The target is a hydrogenase formation chaperone of the HypC/HybG/HupF family from Hadesarchaea archaeon, possibly a single domain of a longer protein. Proteins of this family help assemble the metal centre of nickel-iron hydrogenases. The binder is a 64-residue helical minibinder. Every structure and every binding outcome described here is calculated by a model; none has been measured in the laboratory.

Target sequence: MCWGVPAKIVKVEGLYAHVDFGGVKKQVLVGVEDIREGEIAVVHAGLIIGKIDEKSLAENLEFYREVIAANFMAEGLSSEEARKRAEEEIKKILQK
Starting binder sequence: SSEEIVAEFIREVKKKGPQTEEELTEAVMETIEELPIDPNDKELRRAFISAIKRIFFLLELANQ

Co-folded model of the target and the binder:
């Protein structure tokens, strides 16, 4: 199973989409056919490889928290800061 | 035809020579803007999504 970082889809433009990733909008490639604004994309290496609903995110919080934190650590954040940012990001995605 | 456009897309992405998944993403985005893609052509869009996934798979395989 490919691992990816969850991000809310802000806009879909043909073969790419814009996602809200920790408060930063990024352009990513579309790797699945049926995506829409407001859905939660799973992004790996700039490619949407899947989508999840809020129920799946909520049921797998520990897993997605770890994935988001790992992504922040790859960006240069300490383990403590990355975990804090991951919690904030999950709350933001779930609150709408 | 859609087959010819997809084949040209693959050739152009390979010509850019991406070595990482991040470089591949950039090369794909650049190539998409170089080609006459009709955003309303669902069959062409589907073909491109499939091709992008294949190119990512091949890069992952090469980096084993």
């Amino acid at each position: 199973m490919c691992w990816g970082v969850p991000a809310k889809i802000v806009k879909v433009e043909g073969l790419y989409a814009h996602v809200d990733f920790g408060g930063v909008k990024k352009q990513v490639l579309v790797g699945v056919e049926d995506i829409r604004e407001g859905e939660i994309a799973v992004v790996h290496a700039g490619l949407i490889i899947g989508k999840i609903d809020e129920k799946s995110l909520a049921e797998n919080l520990e897993f997605y928290r770890e994935v988001i934190a790992a992504n922040f650590m790859a960006e240069g954040l300490s383990s403590e800061e990355a975990r804090k940012r991951a919690e904030e990001e999950i709350k933001k995605i779930l609150q709408k | 035809s859609s087959e010819e456009i997809v084949a040209e897309f693959i050739r152009e992405v390979k010509k850019k020579g991406p070595q990482t998944e991040e470089e591949l993403t950039e090369a794909v985005m650049e190539t998409i803007e170089e080609l006459p893609i009709d955003p309303n052509d669902k069959e062409l869009r589907r073909a491109f999504i499939s091709a992008i996934k294949r190119i990512f798979f091949l890069l992952e395989l090469a980096n084993q």

The target site combines strand residues (Val12, Tyr16, Gln27, Val28, Leu29, His44, Leu47, Ile49) with neighbouring loops (Cys2, Gly14, Leu15, Val30 to Glu33, Ile35, Ala45). It is largely greasy, with Glu33 supplying a negative charge and His44 a polar edge. The starting binder covers it with its second and third helices. Each candidate below carries one or more mutations of the current lead, which is at first the starting design, and replaces it only if predicted to bind better.

The first candidate combines Met29 to Lys and Ile52 to Lys. In the starting design, binder Met29 lies against target Gln27, Val28 and Leu29, and Ile52, on the third helix, also covers Leu29. Predicted binding is weaker, and the starting design stays the current lead. The model finds no reliable placement for either lysine. Lys52 probably suits greasy Leu29 poorly because it is charged, but the two effects are not separated.

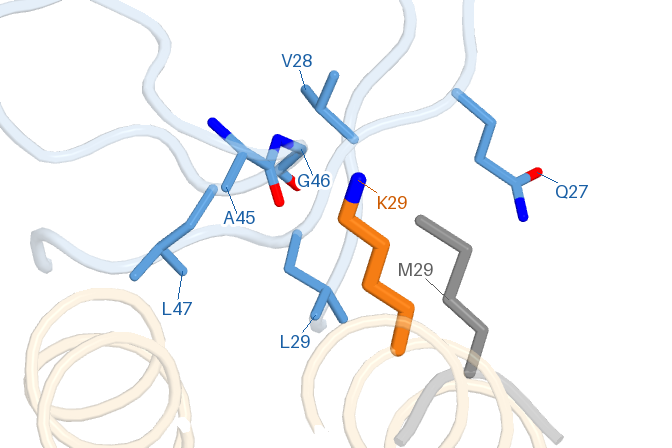
The binder's Met29 to Lys mutation, old side chain gray and new one orange, beside target Gln27, Val28 and Leu29 in blue, with the candidate laid onto the earlier pose. Throughout, dashed lines are the polar contacts of just the one model drawn; a bond that most other predictions lack is treated as absent in the text.

Next come Ile32 to Leu, Glu33 to Gly and Ile49 to Met, all in the binder. Ile32 rests on target Leu15, binder Glu33 only grazes Tyr16, and Ile49 spans target Val30, Gly31, Val32 and Glu33. This candidate underperforms the current lead in silico, so the lead is unchanged. The predicted pose is too uncertain to read new contacts, and they cannot explain which mutation matters.

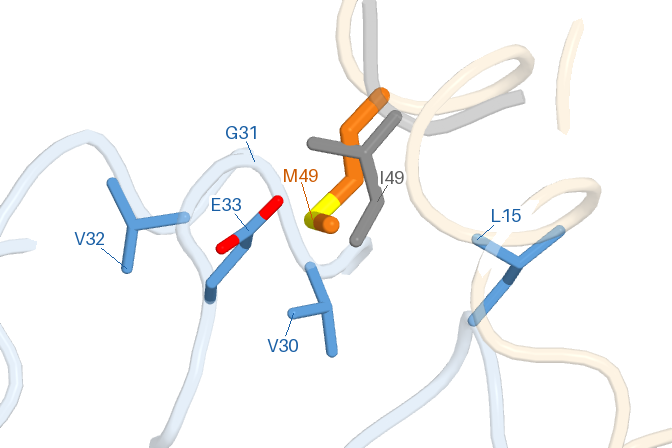
The binder's Ile49 to Met mutation beside target Val30, Gly31, Val32 and Glu33.

Another candidate pairs Glu33 to Lys with Lys53 to Arg. Binder Glu33 has only its marginal contact with target Tyr16, while Lys53, on the third helix, lies against Gly31. The pair outperforms the current lead in silico and becomes the new lead. Lys33 still only grazes Tyr16. Arg53 keeps Gly31, adds Ile49 of the target, and hydrogen-bonds to the backbone of both. Arginine's larger polar group may help here, though Lys33 could also contribute.

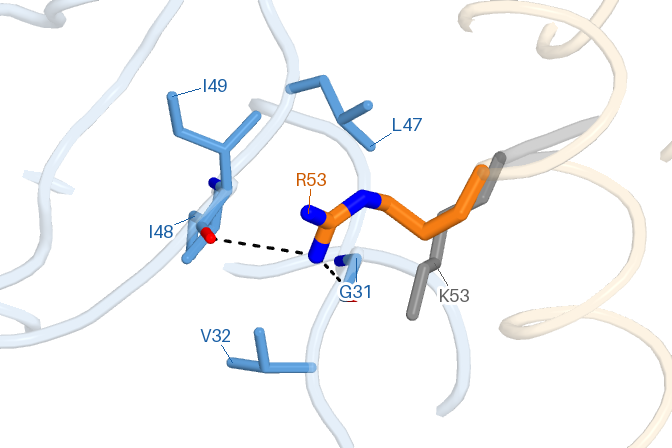
The binder's Lys53 to Arg mutation beside target Gly31 and Ile49.

With those two mutations in place, the next candidate adds Ile32 to Val, Pro39 to Val and Leu58 to Glu. Ile32 covers target Leu15 and Tyr16; Pro39, in a loop, and Leu58, on the third helix, have no steady target contact. Predicted binding is stronger, and all three mutations are carried forward. Val32 keeps Leu15 but gives up Tyr16, Val39 now meets Gly14 and Leu15, and Glu58 still touches nothing on the target. Elsewhere, binder Phe9 gains Leu15 and Leu24 gains Leu29, while Glu21 and Thr25 lose hydrogen bonds. The added greasy contact at Val39 may help, but the shares of the three mutations are unknown.

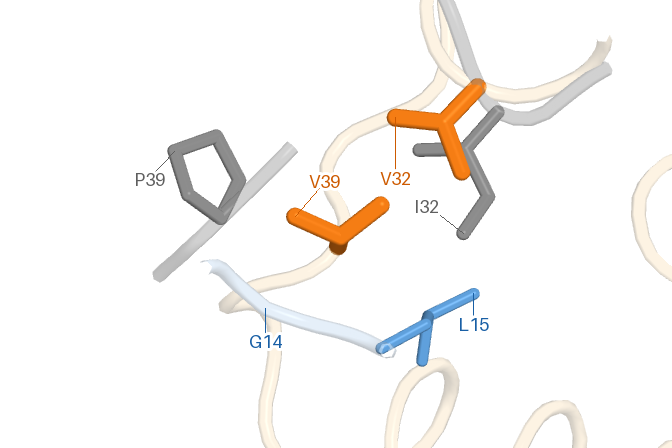
The binder's Ile32 to Val and Pro39 to Val mutations beside target Gly14 and Leu15, with the old binder laid onto the new pose.

Thr25 to Glu and Phe56 to Tyr are then tried together. In the current lead, Thr25 sits on target Leu29, and Phe56 fills a patch made by His44, Ala45 and Leu47. The combination is expected to hurt binding badly, and the lead stands. Neither new side chain has a dependable position. A negative charge at position 25 probably fits poorly against Leu29; whether Tyr56 also does harm is unresolved.

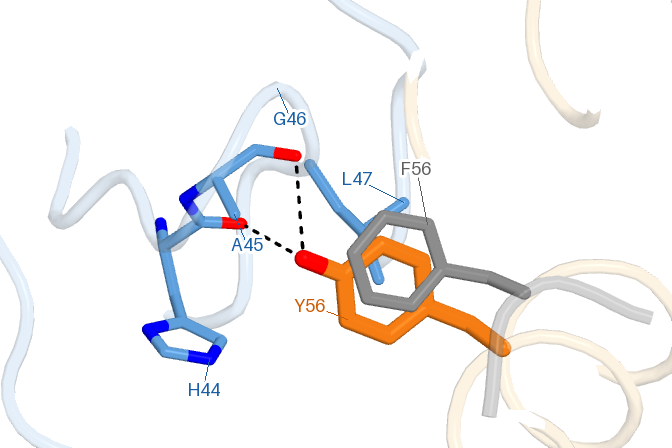
The binder's Phe56 to Tyr mutation beside target His44, Ala45 and Leu47.

A further candidate carries Arg45 to Trp and Phe56 to Pro. Binder Arg45 hydrogen-bonds to the backbone of target Gly14, and Phe56 makes the contacts just described. Predicted binding is much weaker, leaving the lead in place. The model is not confident where this binder sits. Trp45 cannot keep the positive charge of arginine, and Pro56 lacks the aromatic ring; either loss may matter.

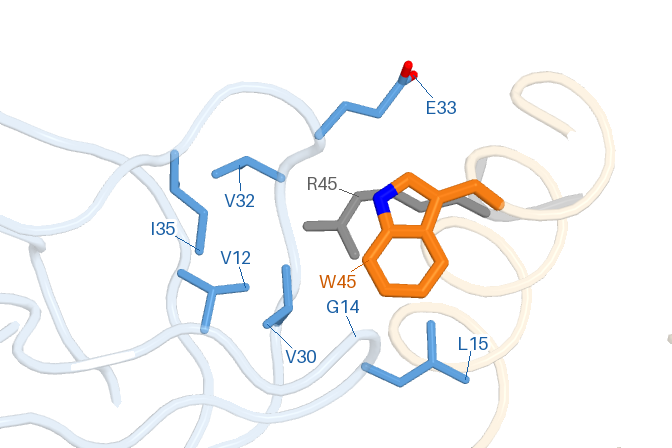
The binder's Arg45 to Trp mutation beside target Gly14, Leu15 and Glu33, with the candidate laid onto the earlier pose.

Glu21 to Ser and Ile49 to Phe make up the following candidate. Glu21 packs against target Ala45, and Ile49 covers the Val30 to Glu33 loop. In silico, the pair falls far below the current lead, which is retained. Ser21 scarcely reaches Ala45, yet Phe49 keeps all the old loop contacts and adds Leu15. Elsewhere, Phe9 and Leu24 lose their greasy contacts and Arg45 loses its hydrogen bond to Gly14. The contacts at position 49 alone do not explain the drop.

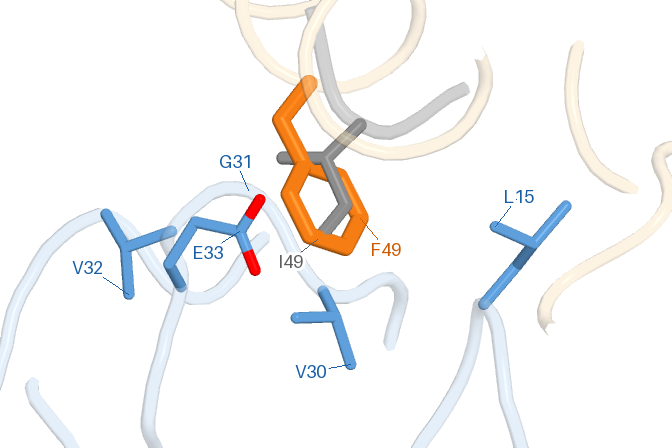
The binder's Ile49 to Phe mutation beside target Leu15, Val30, Gly31, Val32 and Glu33.

Arg45 to Lys is tested alongside Phe56 to His. The arginine again supplies the hydrogen bond to the backbone of target Gly14, and the phenylalanine covers His44, Ala45 and Leu47. Predicted binding is essentially level, so the current lead is kept. Lys45 packs on Gly14 without the hydrogen bond. His56 retains Leu47 and hydrogen-bonds to the backbone of Ala45, while binder Phe57 loses Cys2 and Leu47. The new polar contact may offset some of the lost packing.

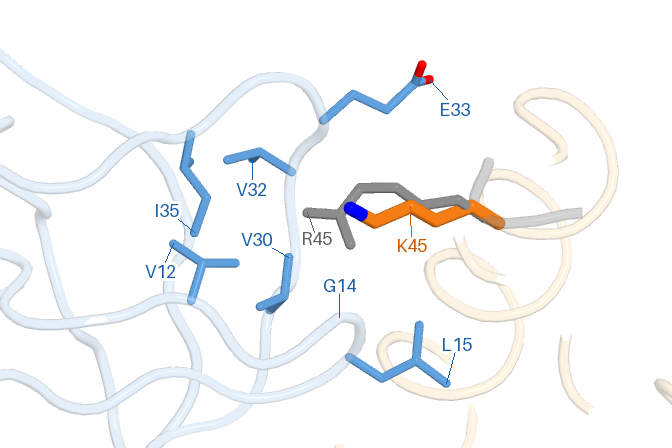
The binder's Arg45 to Lys mutation beside target Gly14, Leu15 and Glu33.

Now Leu24 to Phe joins Glu60 to Tyr. Leu24 sits on target Leu29, and Glu60, near the end of the third helix, both packs on His44 and hydrogen-bonds to it. This candidate is expected to bind far less well, and the lead does not change. The binder shifts on the target: Phe24 has no steady contact, and Tyr60 only brushes His44. Losing the charged group of Glu60 may weaken the hold on His44, but the shift prevents blame falling on one mutation.

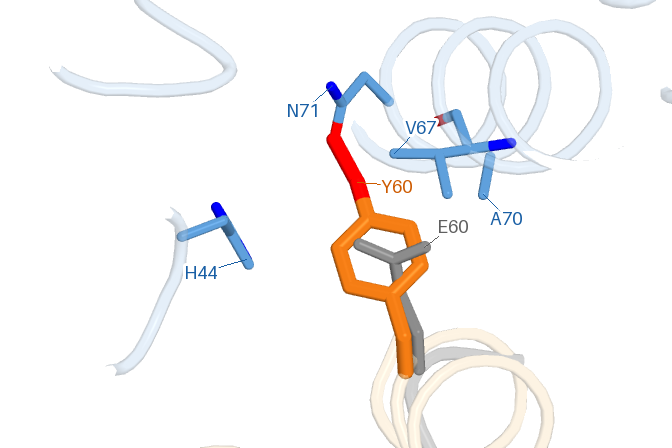
The binder's Glu60 to Tyr mutation beside target His44, Val67, Ala70 and Asn71, with the old binder laid onto the new pose.

Two central positions change in the next candidate, Val28 to Leu and Ile49 to Arg. Binder Val28 meets target Leu29, and Ile49 lies along Val30, Gly31, Val32 and Glu33. The result is a large predicted loss of binding, and the current lead survives. No trustworthy pose emerges for the new side chains. Arg49 brings a charge among mostly greasy neighbours, a plausible cost, although Leu28 may contribute too.

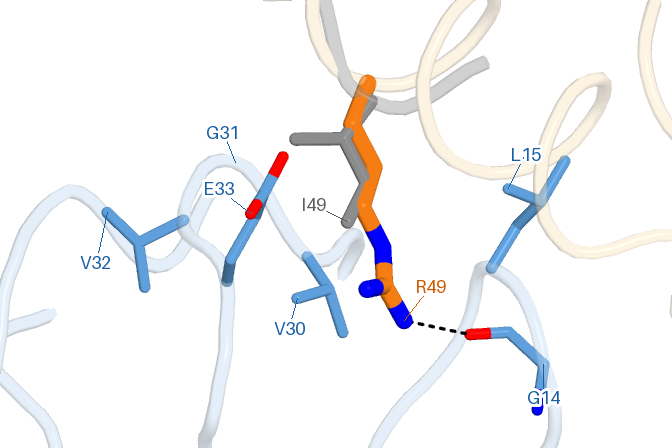
The binder's Ile49 to Arg mutation beside target Val30, Gly31, Val32 and Glu33.

Met29 to Lys returns, this time with Phe56 to His. In the current lead, Met29 touches target Tyr16 and Gln27, while Phe56 covers His44, Ala45 and Leu47. Predicted binding is practically unchanged, and the lead remains. Lys29 stays on Tyr16 and hydrogen-bonds to Gln27; His56 keeps Leu47 and hydrogen-bonds to the backbone of Ala45. Phe57 loses Cys2 and Leu47, and Glu60 loses its packing on His44. A polar partner at Gln27 probably makes Lys29 tolerable in this setting.

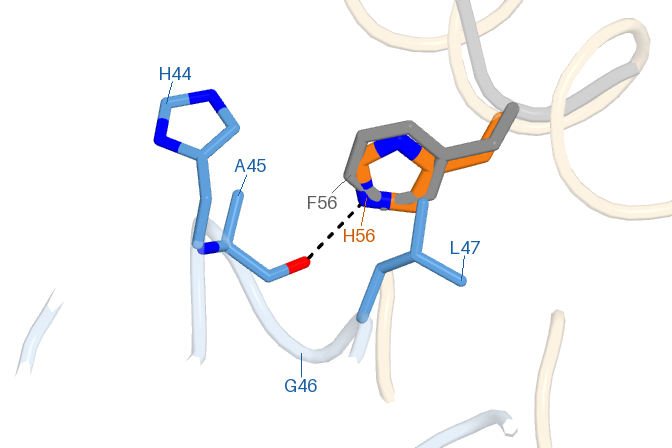
The binder's Phe56 to His mutation beside target His44, Ala45 and Leu47.

Leu24 to Gln, Arg46 to Tyr and Ile49 to Met are combined next. Leu24 covers target Leu29, binder Arg46 lies against Glu33, and Ile49 spans the Val30 to Glu33 loop. Predicted binding is much weaker, so none of these mutations is carried forward. The modelled placement is unreliable. Tyr46 removes a positive charge beside the negative Glu33, which may be part of the cost, but three changes at once leave the cause open.

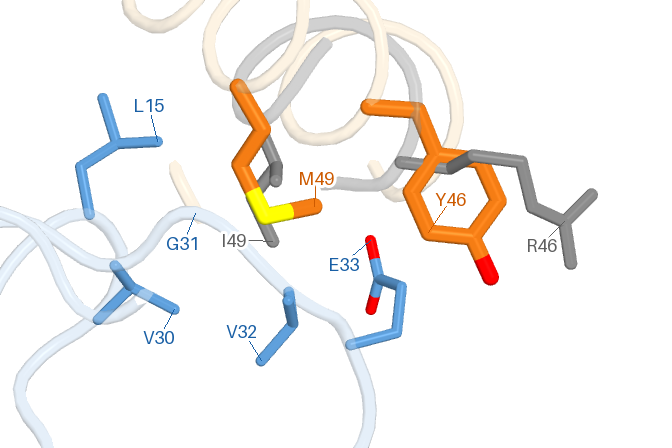
The binder's Ile49 to Met and Arg46 to Tyr mutations beside target Val30, Gly31, Val32 and Glu33.

The third helix alone is altered by Ile52 to Leu and Glu60 to Ser. Ile52 rests on target Leu15 and Leu29, and Glu60 holds His44 through packing and a hydrogen bond. The candidate underperforms in silico, and the current lead holds its place. Leu52 makes only slight contact with Val30 and Leu47, while Ser60 has no steady contact. Serine is probably too small to replace Glu60 at His44; the contribution of Leu52 cannot be separated.

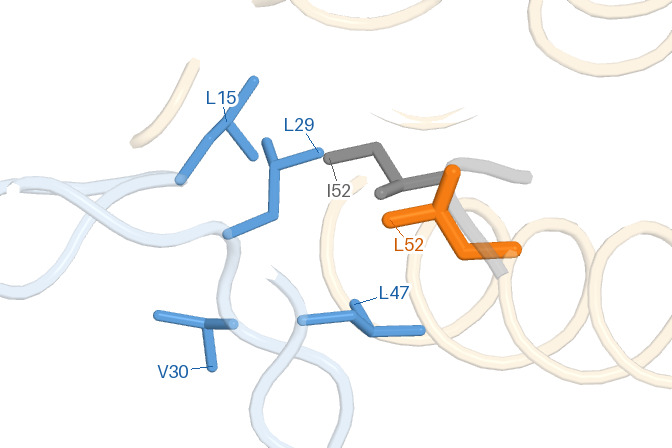
The binder's Ile52 to Leu mutation beside target Leu15, Leu29, Val30 and Leu47.

A candidate with Leu24 to His and Arg46 to Asp follows. Again, the leucine touches target Leu29 and the arginine sits by Glu33. Together the mutations are expected to hurt binding severely, and the lead is untouched. The pose shifts, His24 loses steady contact, and Asp46 stays near Glu33. Two negative charges there likely repel, though His24 may share responsibility.

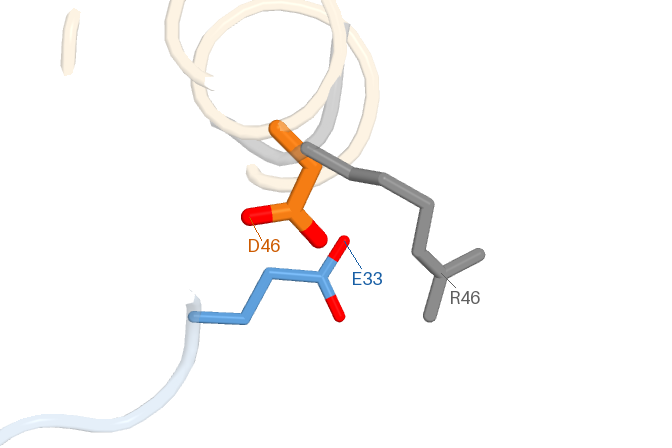
The binder's Arg46 to Asp mutation beside target Glu33.

Asn40 to Asp and Phe56 to Leu come next. Asn40, in a binder loop, only skims target Gly14, whereas Phe56 covers His44, Ala45 and Leu47. Predicted binding is weaker, and the current lead is retained. Asp40 has no steady contact, and Leu56 keeps only Leu47. Nearby, Phe57 loses Cys2 and Leu47, and Glu60 loses its hydrogen bond to His44. The smaller, non-aromatic Leu56 probably fills the patch less fully.

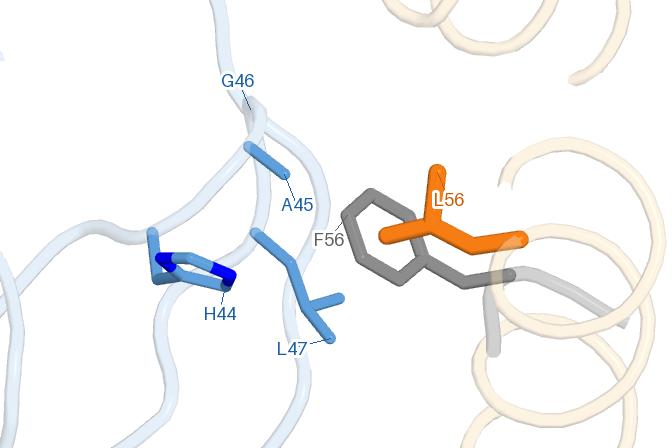
The binder's Phe56 to Leu mutation beside target His44, Ala45 and Leu47.

Three mutations, Thr25 to Asp, Ile49 to Gln and Phe57 to Lys, form another candidate. Thr25 sits on target Leu29, Ile49 on the Val30 to Glu33 loop, and Phe57 on Cys2 and Leu47. In silico, this set performs far worse than the current lead, which stays. The new side chains cannot be placed with confidence. All three are polar or charged where the old contacts are mainly greasy, a likely burden that cannot be divided among them.

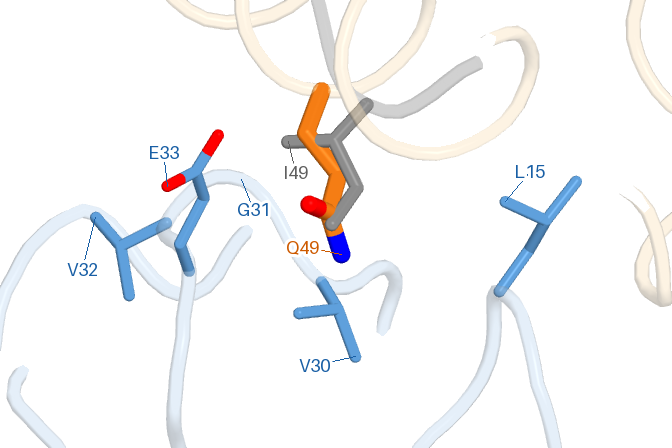
The binder's Ile49 to Gln mutation beside target Val30, Gly31, Val32 and Glu33.

Thr25 to Leu is paired with Phe48 to Leu. Thr25 touches target Leu29, and Phe48, on the third helix, packs on Leu15. Binding is predicted to be stronger, and this candidate becomes the current lead. Leu25 now covers Tyr16 and Gln27 as well as Leu29, while Leu48 keeps Leu15. Val28 also gains Leu15, although Met29 loses Gln27 and Val39 loses Leu15. The larger greasy side chain at position 25 is a plausible source of the gain, but Leu48 may share it.

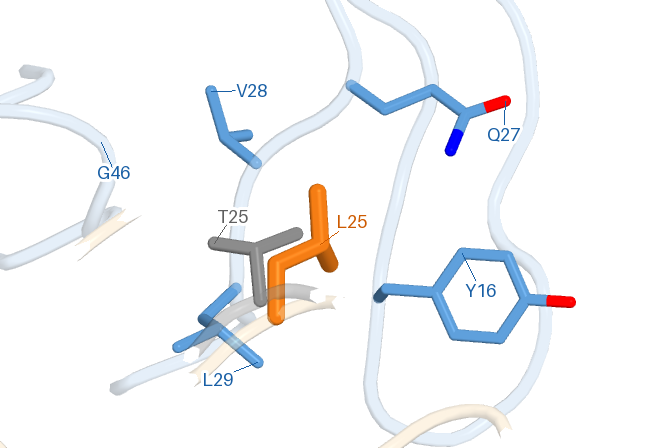
The binder's Thr25 to Leu mutation beside target Tyr16, Gln27 and Leu29.

On this new lead, Phe9 to Met and Glu21 to Gln are introduced. Phe9, from the first helix, packs on target Leu15, and Glu21 makes only marginal contact with Ala45. Predicted binding holds steady, without a gain that would displace the lead. Met9 touches Leu15 more lightly, and Gln21 remains marginal at Ala45. Leu25 trades Tyr16 for Val28, and Met29 regains Gln27. Methionine's greasy character may partly make up for the lost ring.

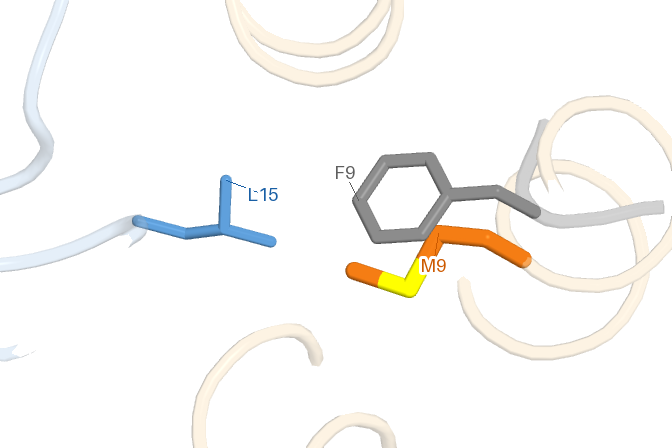
The binder's Phe9 to Met mutation beside target Leu15.

Val28 to Met and Val32 to Trp enlarge two neighbouring positions on the second helix. Val28 contacts target Leu15 and Leu29, and Val32 contacts Leu15. Predicted binding is far weaker, and the current lead is kept. The model gives no dependable pose. The bulkier side chains may crowd this part of the interface, but the two mutations are not tested apart.

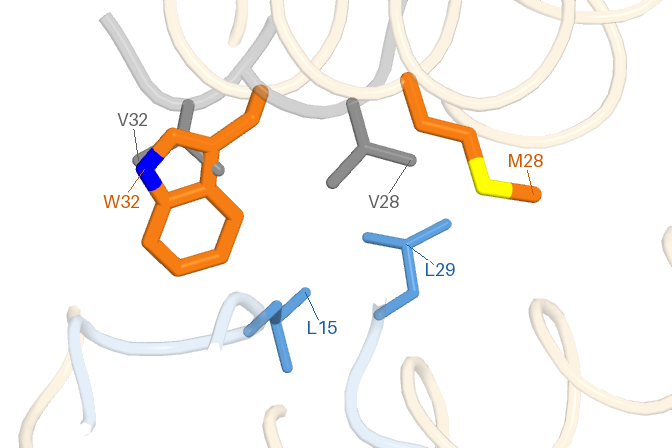
The binder's Val28 to Met and Val32 to Trp mutations beside target Leu15 and Leu29.

The best design overall is therefore the lead created by Thr25 to Leu and Phe48 to Leu, which also carries Ile32 to Val, Glu33 to Lys, Pro39 to Val, Lys53 to Arg and Leu58 to Glu. It is predicted to bind far better than the starting design, with a confident modelled interface.

Final binder sequence: SSEEIVAEFIREVKKKGPQTEEELLEAVMETVKELPIDVNDKELRRALISAIRRIFFELELANQ

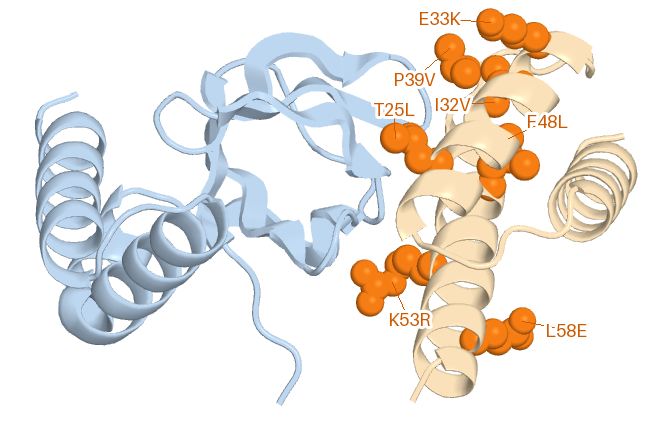
The whole final complex, target pale blue and binder pale orange, with the side chains that differ from the starting design shown as orange spheres.

For this target, the predictions favor a greasy core with polar contacts at its edges. On the second helix, Leu24, Leu25 and Val28 cover target Leu29, and Val28 and Val32 meet Leu15. Leucine is favored over threonine at position 25, while candidates with acids there fare much worse. Every replacement tried at Leu24 or Val28 belongs to a much weaker candidate, so keeping these residues is the cautious choice. On the third helix, Ile49 and Ile52 also merit keeping: no candidate that changes either one improves, even when the replacement is greasy. Phe56 suits the patch of His44, Ala45 and Leu47; histidine appears tolerable, whereas tyrosine, proline and leucine occur only in weaker candidates.

At the edges, Arg46 matches the negative charge of target Glu33, and an acid there is best avoided. Arg53 can reach the backbone of Gly31, Glu60 can hold His44, and position 45 seems to accept either arginine or lysine beside Gly14. Met29 and Phe9 look more adaptable, since lysine and methionine, respectively, appear in candidates level with the lead, though Lys29 also appears in a weaker one. Because mutations always arrive together, these are preferences drawn from combinations, not proven effects of single residues.